# Designing a minibinder against an O-methyltransferase dimerisation domain protein

Our target is a protein from Bacteroidales bacterium Barb6XT that contains a plant O-methyltransferase dimerisation domain; the sequence here may cover just one domain. The site is mostly helical, a stretch of hydrophobic side chains accompanied by arginines and asparagines.

Here is the target: MFTEYWKYLTVNAACRLGLFDALKIPMTAKELGGQLNLNERNLTILLKALCSIDFLKYDDSKFSLNEKSTLLTENNPESLKYACMNWAGEH

And here is our starting minibinder, 93 residues long: MSNTEVFREALKIVREGLKNGDPEKGVREALKVFEENMDSDPQLAVFLAVGLEALKTLSEMKREGASPEEKREAVKVYADKLEALLKEFEAAN

Backbone model:
Amino acid sequence: MFTEYWKYLTVNAACRLGLFDALKIPMTAKELGGQLNLNERNLTILLKALCSIDFLKYDDSKFSLNEKSTLLTENNPESLKYACMNWAGEH
Amino acid sequence: MSNTEVFREALKIVREGLKNGDPEKGVREALKVFEENMDSDPQLAVFLAVGLEALKTLSEMKREGASPEEKREAVKVYADKLEALLKEFEAAN
Repeated sequence: MFTEYWKYLTVNAACRLGLFDALKIPMTAKELGGQLNLNERNLTILLKALCSIDFLKYDDSKFSLNEKSTLLTENNPESLKYACMNWAGEH
Repeated sequence: MSNTEVFREALKIVREGLKNGDPEKGVREALKVFEENMDSDPQLAVFLAVGLEALKTLSEMKREGASPEEKREAVKVYADKLEALLKEFEAAN
């Protein structure tokens, strides 16, 4: 399923950018962009993509972690990398 | 410009930066092409995500004293990801 590769790369890139670690509390794209030193427009596109693949929640103009993305904030990127690879084989 | 044409242009820009010895500039310019031409289609956001990751990697490598060759190799990895994604989208359509 070629469509799953882009989801994996998107989540992996967000992880490496520190996006999930920065979302300790719900934040707007502007607040998160300021913290990560990222362009707000580009970040908004990325945040919406993560919502569309069920890796973030969006409510009242703020983005927040969900059950999946909370697992990505435990400071174990290599472990998360292997878990993502296992998911690609099924989904 | 179609999405496929945007992606081809971005890949060409990254490869030209590698050839000209300025791979970071190539990545930054390619990212601008995506910024100027992308819809909010979630599937297409992957190109921005991978580009932003590449710039962060290069910044970290610069702080750690990575060689020009190591930085060039990191950008080659980014270019390979772009090419793989482009092929995937072309095959789906």

The binder rests mainly on its third helix. Its Pro42, Gln43 and Val46 meet target Trp6, its Ala45 and Leu48 meet target Ile45, and its Leu52 and Lys56 meet target Leu17. Binder Glu53 forms a salt bridge with target Arg16. From the neighbouring helices, binder Glu35 hydrogen-bonds to target Asn42, and binder Leu85 lies against target Tyr5, Trp6 and Leu9.

Every structure and every change in binding here is computed, with no measurement to confirm it. Mutations are always in the binder, and each design is built from, and compared with, the best design so far.

1. We begin with glutamine in place of Glu35 and phenylalanine in place of Glu53, and the result is a large predicted loss. The complex cannot be modelled reliably, so the new contacts are unknown. Phenylalanine cannot form the salt bridge to target Arg16, a plausible cost, although the hydrogen bond to target Asn42 may suffer too.

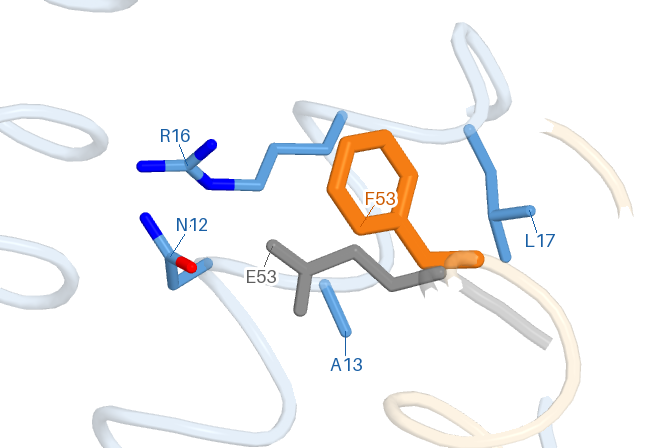
Phenylalanine (orange) in place of binder Glu53 (gray), with target Asn12, Ala13, Arg16 and Leu17 in blue. The close-ups each come from a single predicted structure, whose polar contacts are dashed; a bond that most other predictions lack is treated as absent in the text.

2. Threonine in place of Pro42, with glutamate in place of Leu52, is predicted to diminish binding sharply. No dependable arrangement emerges. The proline sits against target Trp6, Ala49 and Ser52, and the leucine against target Leu17, so we may be seeing the price of putting polar groups on largely nonpolar surfaces.

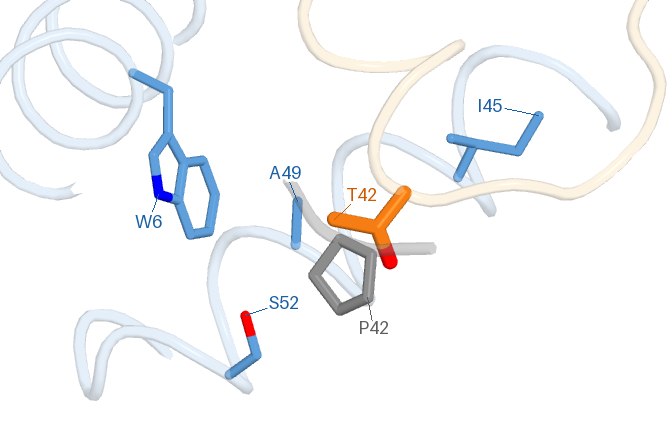
Threonine in place of binder Pro42, with target Trp6, Ile45, Ala49 and Ser52.

3. Tyrosine in place of Ala49 and isoleucine in place of Leu52 are predicted to destabilize the complex severely. The original residues touch target Leu46 and Leu17 respectively, while the placement of the new ones is uncertain. Perhaps an aromatic ring cannot fit where a methyl group does, but the isoleucine may share the blame.

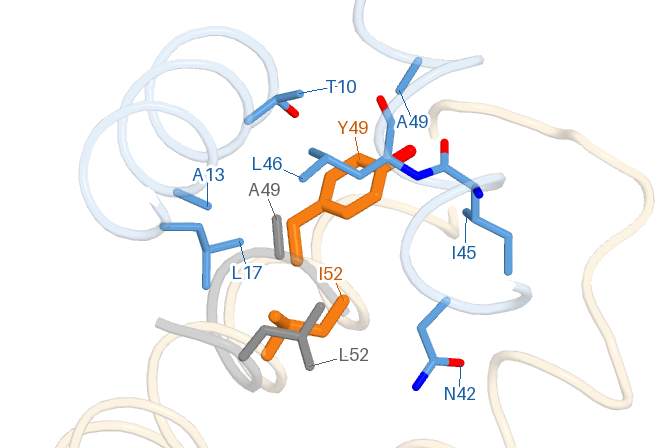
Tyrosine and isoleucine in place of binder Ala49 and Leu52, with target Thr10, Leu17 and Leu46.

4. Tyrosine in place of Met38, with valine in place of Leu48, gives a predicted gain. The methionine, in a loop, only grazes target Arg41, whereas the tyrosine rests on target Ile45. Valine keeps leucine's contacts with target Asn42 and Ile45. Elsewhere, binder Glu35 trades its packing against target Asn42 for a salt bridge to Arg41, and binder Lys56 leaves target Arg16. Better coverage of Ile45 and the new charge pair may both help, though neither mutation can take sole credit. This becomes the best design so far.

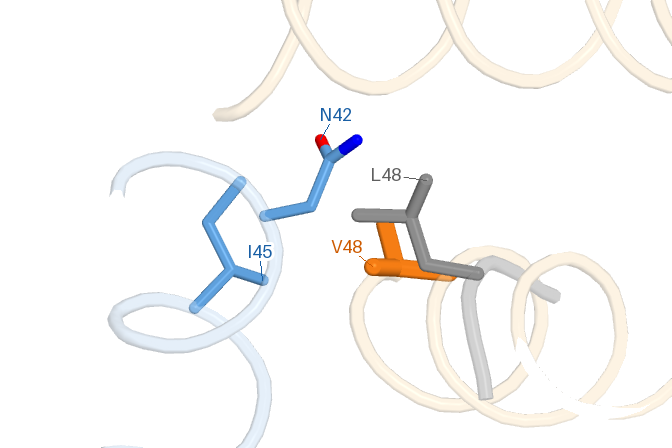
Valine in place of binder Leu48, with target Asn42 and Ile45.

5. Now we take methionine in place of Tyr38 and isoleucine in place of Val50, and see a predicted loss. Methionine still reaches target Ile45. Valine's faint contacts with target Leu9 and Ala13 fade, however, and binder Ala49 loses the contact it has by now with target Thr10. The middle of the helix may sit less snugly.

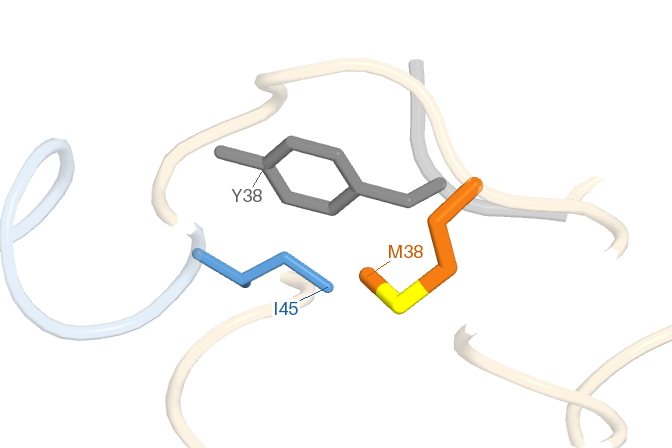
Methionine in place of binder Tyr38, with target Ile45.

6. A large predicted loss follows from glutamate in place of Val48 and isoleucine in place of Leu52. Yet contacts are added: glutamate hydrogen-bonds to target Asn42, isoleucine reaches target Leu38, and binder Lys56 bonds to the backbone of target Leu17. These do not explain the outcome. One possibility is that stripping water from a carboxylate beside target Ile45 costs more than the hydrogen bonds repay.

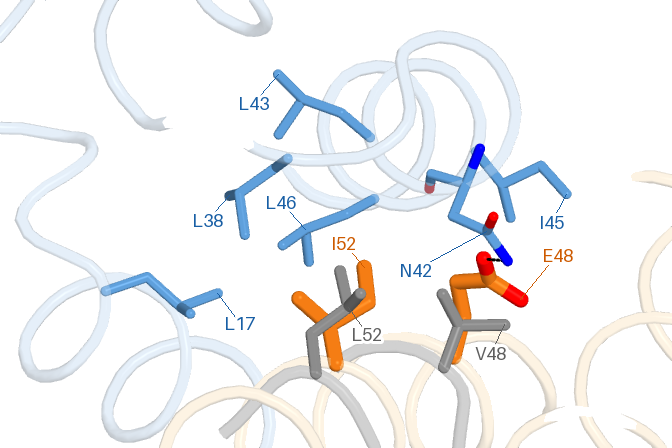
Glutamate and isoleucine in place of binder Val48 and Leu52, with target Leu17, Leu38, Asn42 and Ile45.

7. Tryptophan in place of Gln43 and glutamate in place of Lys56 are predicted to diminish binding greatly. Beforehand, the glutamine touches target Trp6 and the lysine target Leu17; afterwards, we have no trustworthy structure. The tryptophan may crowd Trp6, and the shorter glutamate offers less hydrocarbon to lay against a leucine.

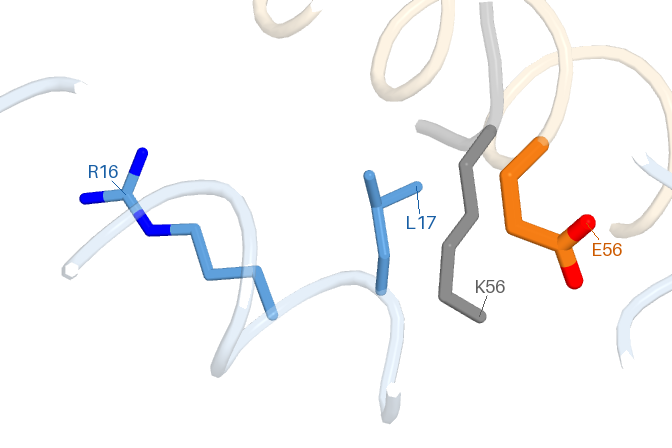
Glutamate in place of binder Lys56, with target Arg16 and Leu17.

8. With alanine in place of Tyr38 and arginine in place of Pro42, we get a large predicted loss. Both positions keep their partners, target Ile45 and Trp6. But binder Ala49, Glu53 and Leu85 stop packing against target Thr10, Ala13 and Trp6 respectively, which suggests that a local change unsettles the wider interface.

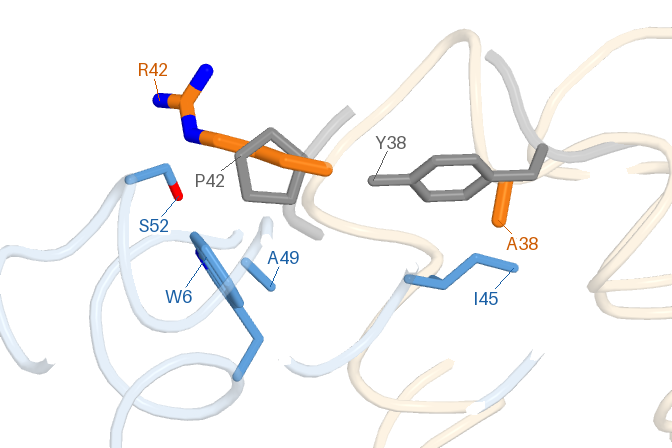
Alanine and arginine in place of binder Tyr38 and Pro42, with target Trp6, Ile45, Ala49 and Ser52.

9. Histidine in place of Tyr38, together with tryptophan in place of Lys56, is predicted to destabilize the complex markedly. Histidine stays on target Ile45, and tryptophan touches target Arg16 as well as Leu17, so the contacts offer no clear cause. A smaller, more polar ring may simply cover the isoleucine less well.

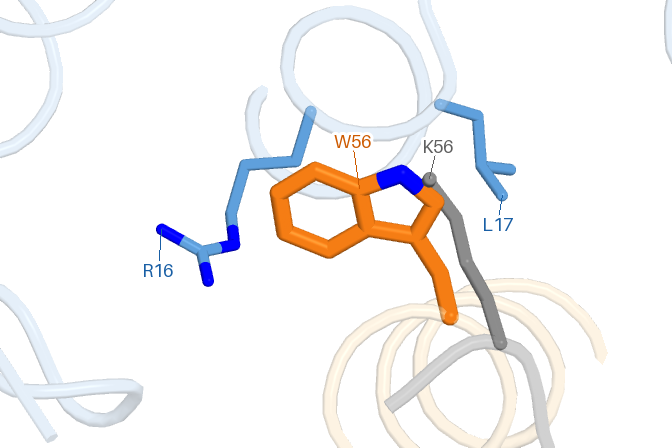
Tryptophan in place of binder Lys56, with target Arg16 and Leu17.

10. Next come leucine in place of Ala45 and arginine in place of Leu85, for a large predicted loss. The binder cannot be placed with confidence. The original alanine lies against target Ile45, where extra bulk may be awkward. The original leucine covers target Tyr5, Trp6 and Leu9, a hydrophobic patch that probably accommodates a charge poorly.

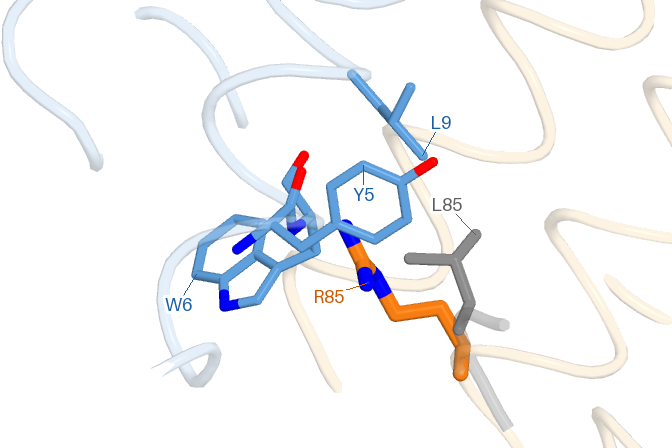
Arginine in place of binder Leu85, laid onto the earlier design's pose, with target Tyr5, Trp6 and Leu9.

11. Aspartate in place of Gln43 and leucine in place of Val46 are predicted to diminish binding. Aspartate only brushes target Thr3 and Trp6, while leucine retains target Trp6 and Leu9. Binder Leu31, Phe47 and Leu52 pick up contacts, but binder Pro42, Ala49 and Leu85 lose target Trp6, Thr10 and Tyr5 respectively. The helix seems to settle differently, with no net benefit.

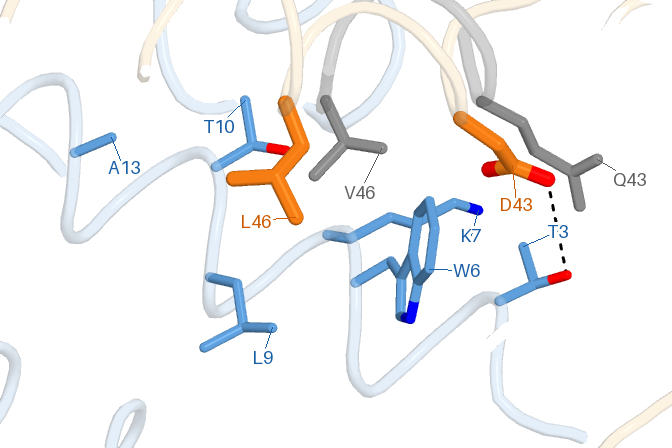
Aspartate and leucine in place of binder Gln43 and Val46, with target Thr3, Trp6, Leu9 and Thr10.

12. Tyrosine in place of Phe47 and leucine in place of Gly51 are predicted to boost binding. Neither position touches the target consistently, before or after, so the effect appears indirect. Leucine favors a helix much more than glycine does and may steady the binding face, although the tyrosine could also contribute. Binder Glu35 exchanges its salt bridge with target Arg41 for a backbone hydrogen bond, and binder Lys56 regains target Arg16. We carry both mutations forward in the best design so far.

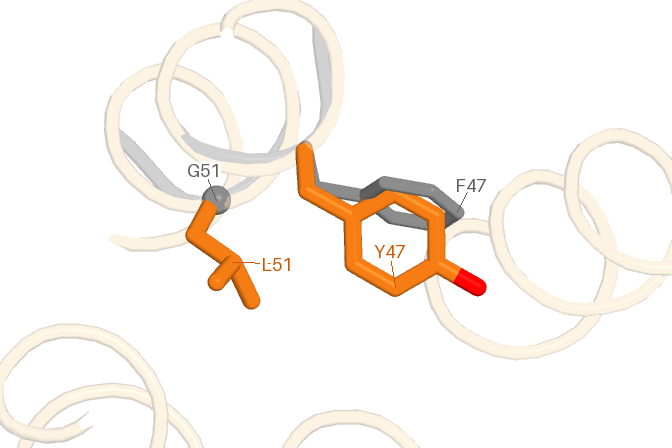
Tyrosine and leucine in place of binder Phe47 and Gly51, with no target residue near enough to draw.

13. Histidine in place of Leu31 and glutamine in place of Glu53 bring a large predicted loss. There is no reliable model of the new contacts. The leucine only skims target Asn42, whereas the glutamate pairs with target Arg16. Glutamine keeps the shape but drops the charge, which points toward the salt bridge, though histidine could also disturb the binder's own packing.

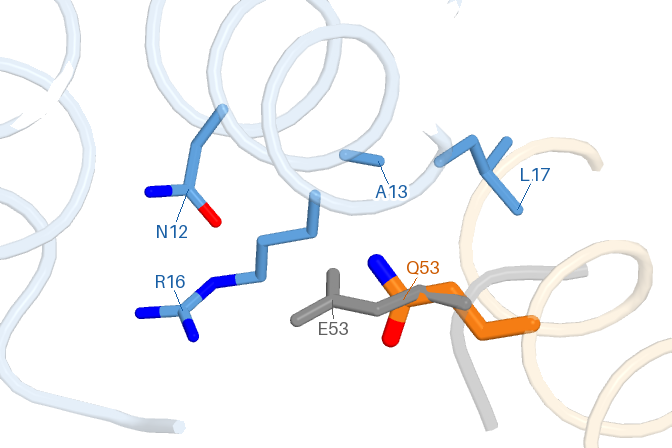
Glutamine in place of binder Glu53, with target Asn12, Ala13, Arg16 and Leu17.

14. This design has tyrosine in place of Phe34 and phenylalanine in place of Glu88, a pair predicted to destabilize the complex. Position 34 remains at the fringe of target Ile45. Position 88 leaves target Tyr5 for Phe2 and Thr3, near the end of the chain, where new packing may be worth little.

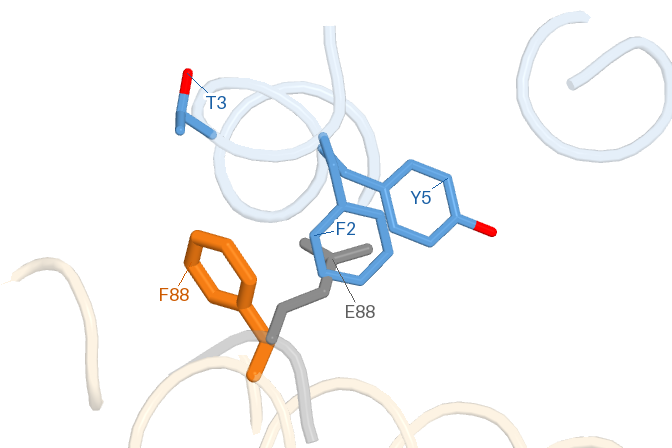
Phenylalanine in place of binder Glu88, with target Phe2, Thr3 and Tyr5.

15. Aspartate in place of Glu35 and valine in place of Leu52 are predicted to diminish binding steeply. Aspartate makes a salt bridge with target Arg41 but gives up the backbone hydrogen bond and the packing against target Arg41 and Asn42. Valine adds target Leu38, while binder Ala49 and Lys56 lose target Thr10 and Arg16. Apparently a charge pair cannot offset the altered fit of two shorter side chains.

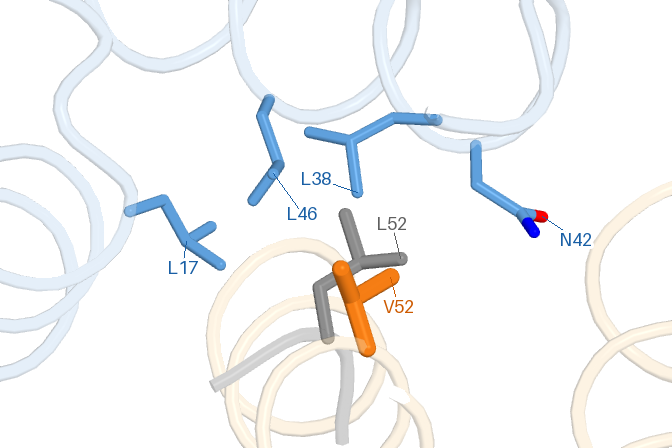
Valine in place of binder Leu52, with target Leu17, Leu38, Asn42 and Leu46.

16. For isoleucine in place of Leu52 and proline in place of Lys56, the predicted loss is large. Isoleucine adds target Leu38, and proline keeps target Leu17 but not Arg16. Binder Ala49, Glu53 and Leu85 also shed contacts. Proline lacks the backbone hydrogen that a helix relies on, so distortion is a reasonable guess.

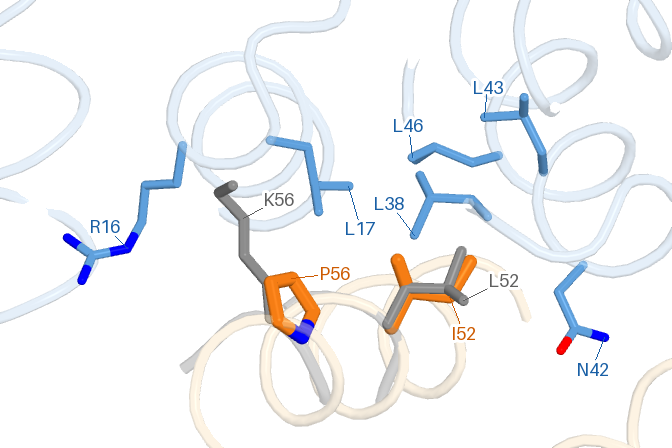
Isoleucine and proline in place of binder Leu52 and Lys56, with target Arg16, Leu17, Leu38 and Asn42.

17. Tyrosine in place of Glu35, with histidine in place of Val48, is predicted to destabilize the complex strongly. Tyrosine preserves the glutamate's contacts. Histidine hydrogen-bonds to target Asn42 but abandons target Ile45, and binder Ala49 loses target Thr10. As with glutamate at position 48, a polar side chain may be a poor substitute for compact hydrophobic packing.

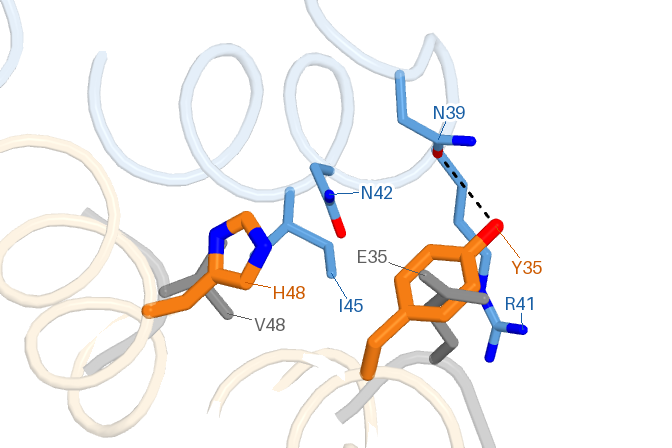
Tyrosine and histidine in place of binder Glu35 and Val48, with target Asn39, Arg41, Asn42 and Ile45.

18. We turn to tryptophan in place of Gln43 and methionine in place of Ala49, and find a large predicted loss. The original residues contact target Trp6 and Thr10, and the mutant's docking is unresolved. Both mutations add bulk where the chains already meet, so either could hold them apart.

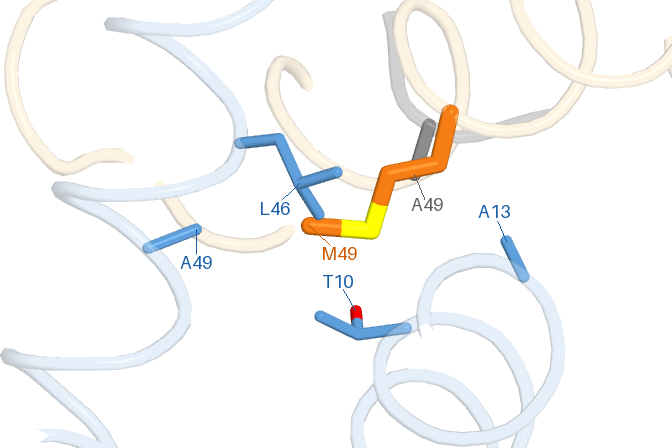
Methionine in place of binder Ala49, with target Thr10, Ala13, Leu46 and Ala49.

19. Methionine in place of Tyr38 and phenylalanine in place of Ala45 are predicted to diminish binding. Both keep target Ile45, with methionine adding target Arg41 and Thr44, and phenylalanine adding target Lys48 and Ala49. Binder Glu53 gains a hydrogen bond to target Asn12, while binder Lys56 loses target Arg16. These broader contacts do not readily account for the result.

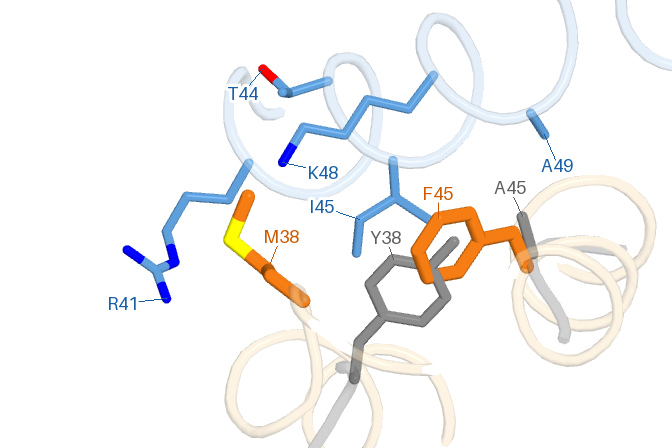
Methionine and phenylalanine in place of binder Tyr38 and Ala45, with target Arg41, Thr44, Ile45, Lys48 and Ala49.

The best overall is design 12, with tyrosine in place of Met38, tyrosine in place of Phe47, valine in place of Leu48 and leucine in place of Gly51. It shows a large predicted gain over the start, and its interface is modelled with confidence.

Here is its sequence: MSNTEVFREALKIVREGLKNGDPEKGVREALKVFEENYDSDPQLAVYVAVLLEALKTLSEMKREGASPEEKREAVKVYADKLEALLKEFEAAN

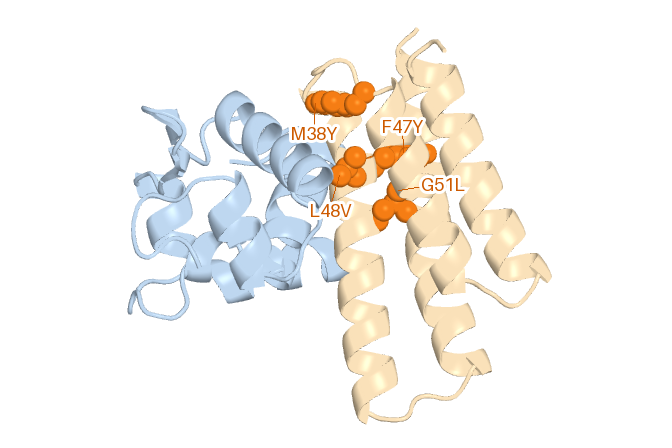
The final complex, with the target pale blue, the binder pale orange and the side chains that differ from the start as orange spheres.

So what does this target want? Because the mutations come in pairs, each preference is an inference. The predictions favor a helix with a compact, nonpolar face: binder Pro42 and Val46 against target Trp6, Val46 and Val50 against target Leu9, Ala45 and Val48 against target Ile45, and Ala49 against target Thr10. At binder position 52, facing target Leu17 and Asn42, they favor leucine, since every design that replaces it shows a large predicted loss.

Around that face, they favor binder Tyr38 over target Ile45, a neutral Gln43 beside target Trp6, and a hydrophobic Leu85 on target Tyr5, Trp6 and Leu9. They also favor a negative charge at binder position 53 for target Arg16, the long side chain of Lys56 alongside it, and Glu35 against target Arg41 and Asn42. Away from the interface, they favor binder Tyr47 and Leu51 together.

They disfavor bulk at binder positions 43, 45 and 49, polar or charged side chains at 42, 48, 52 and 85, and proline at 56. Several designs add hydrogen bonds or contacts and still show a predicted loss, so the predictions seem to reward a well-seated helix more than a wider reach.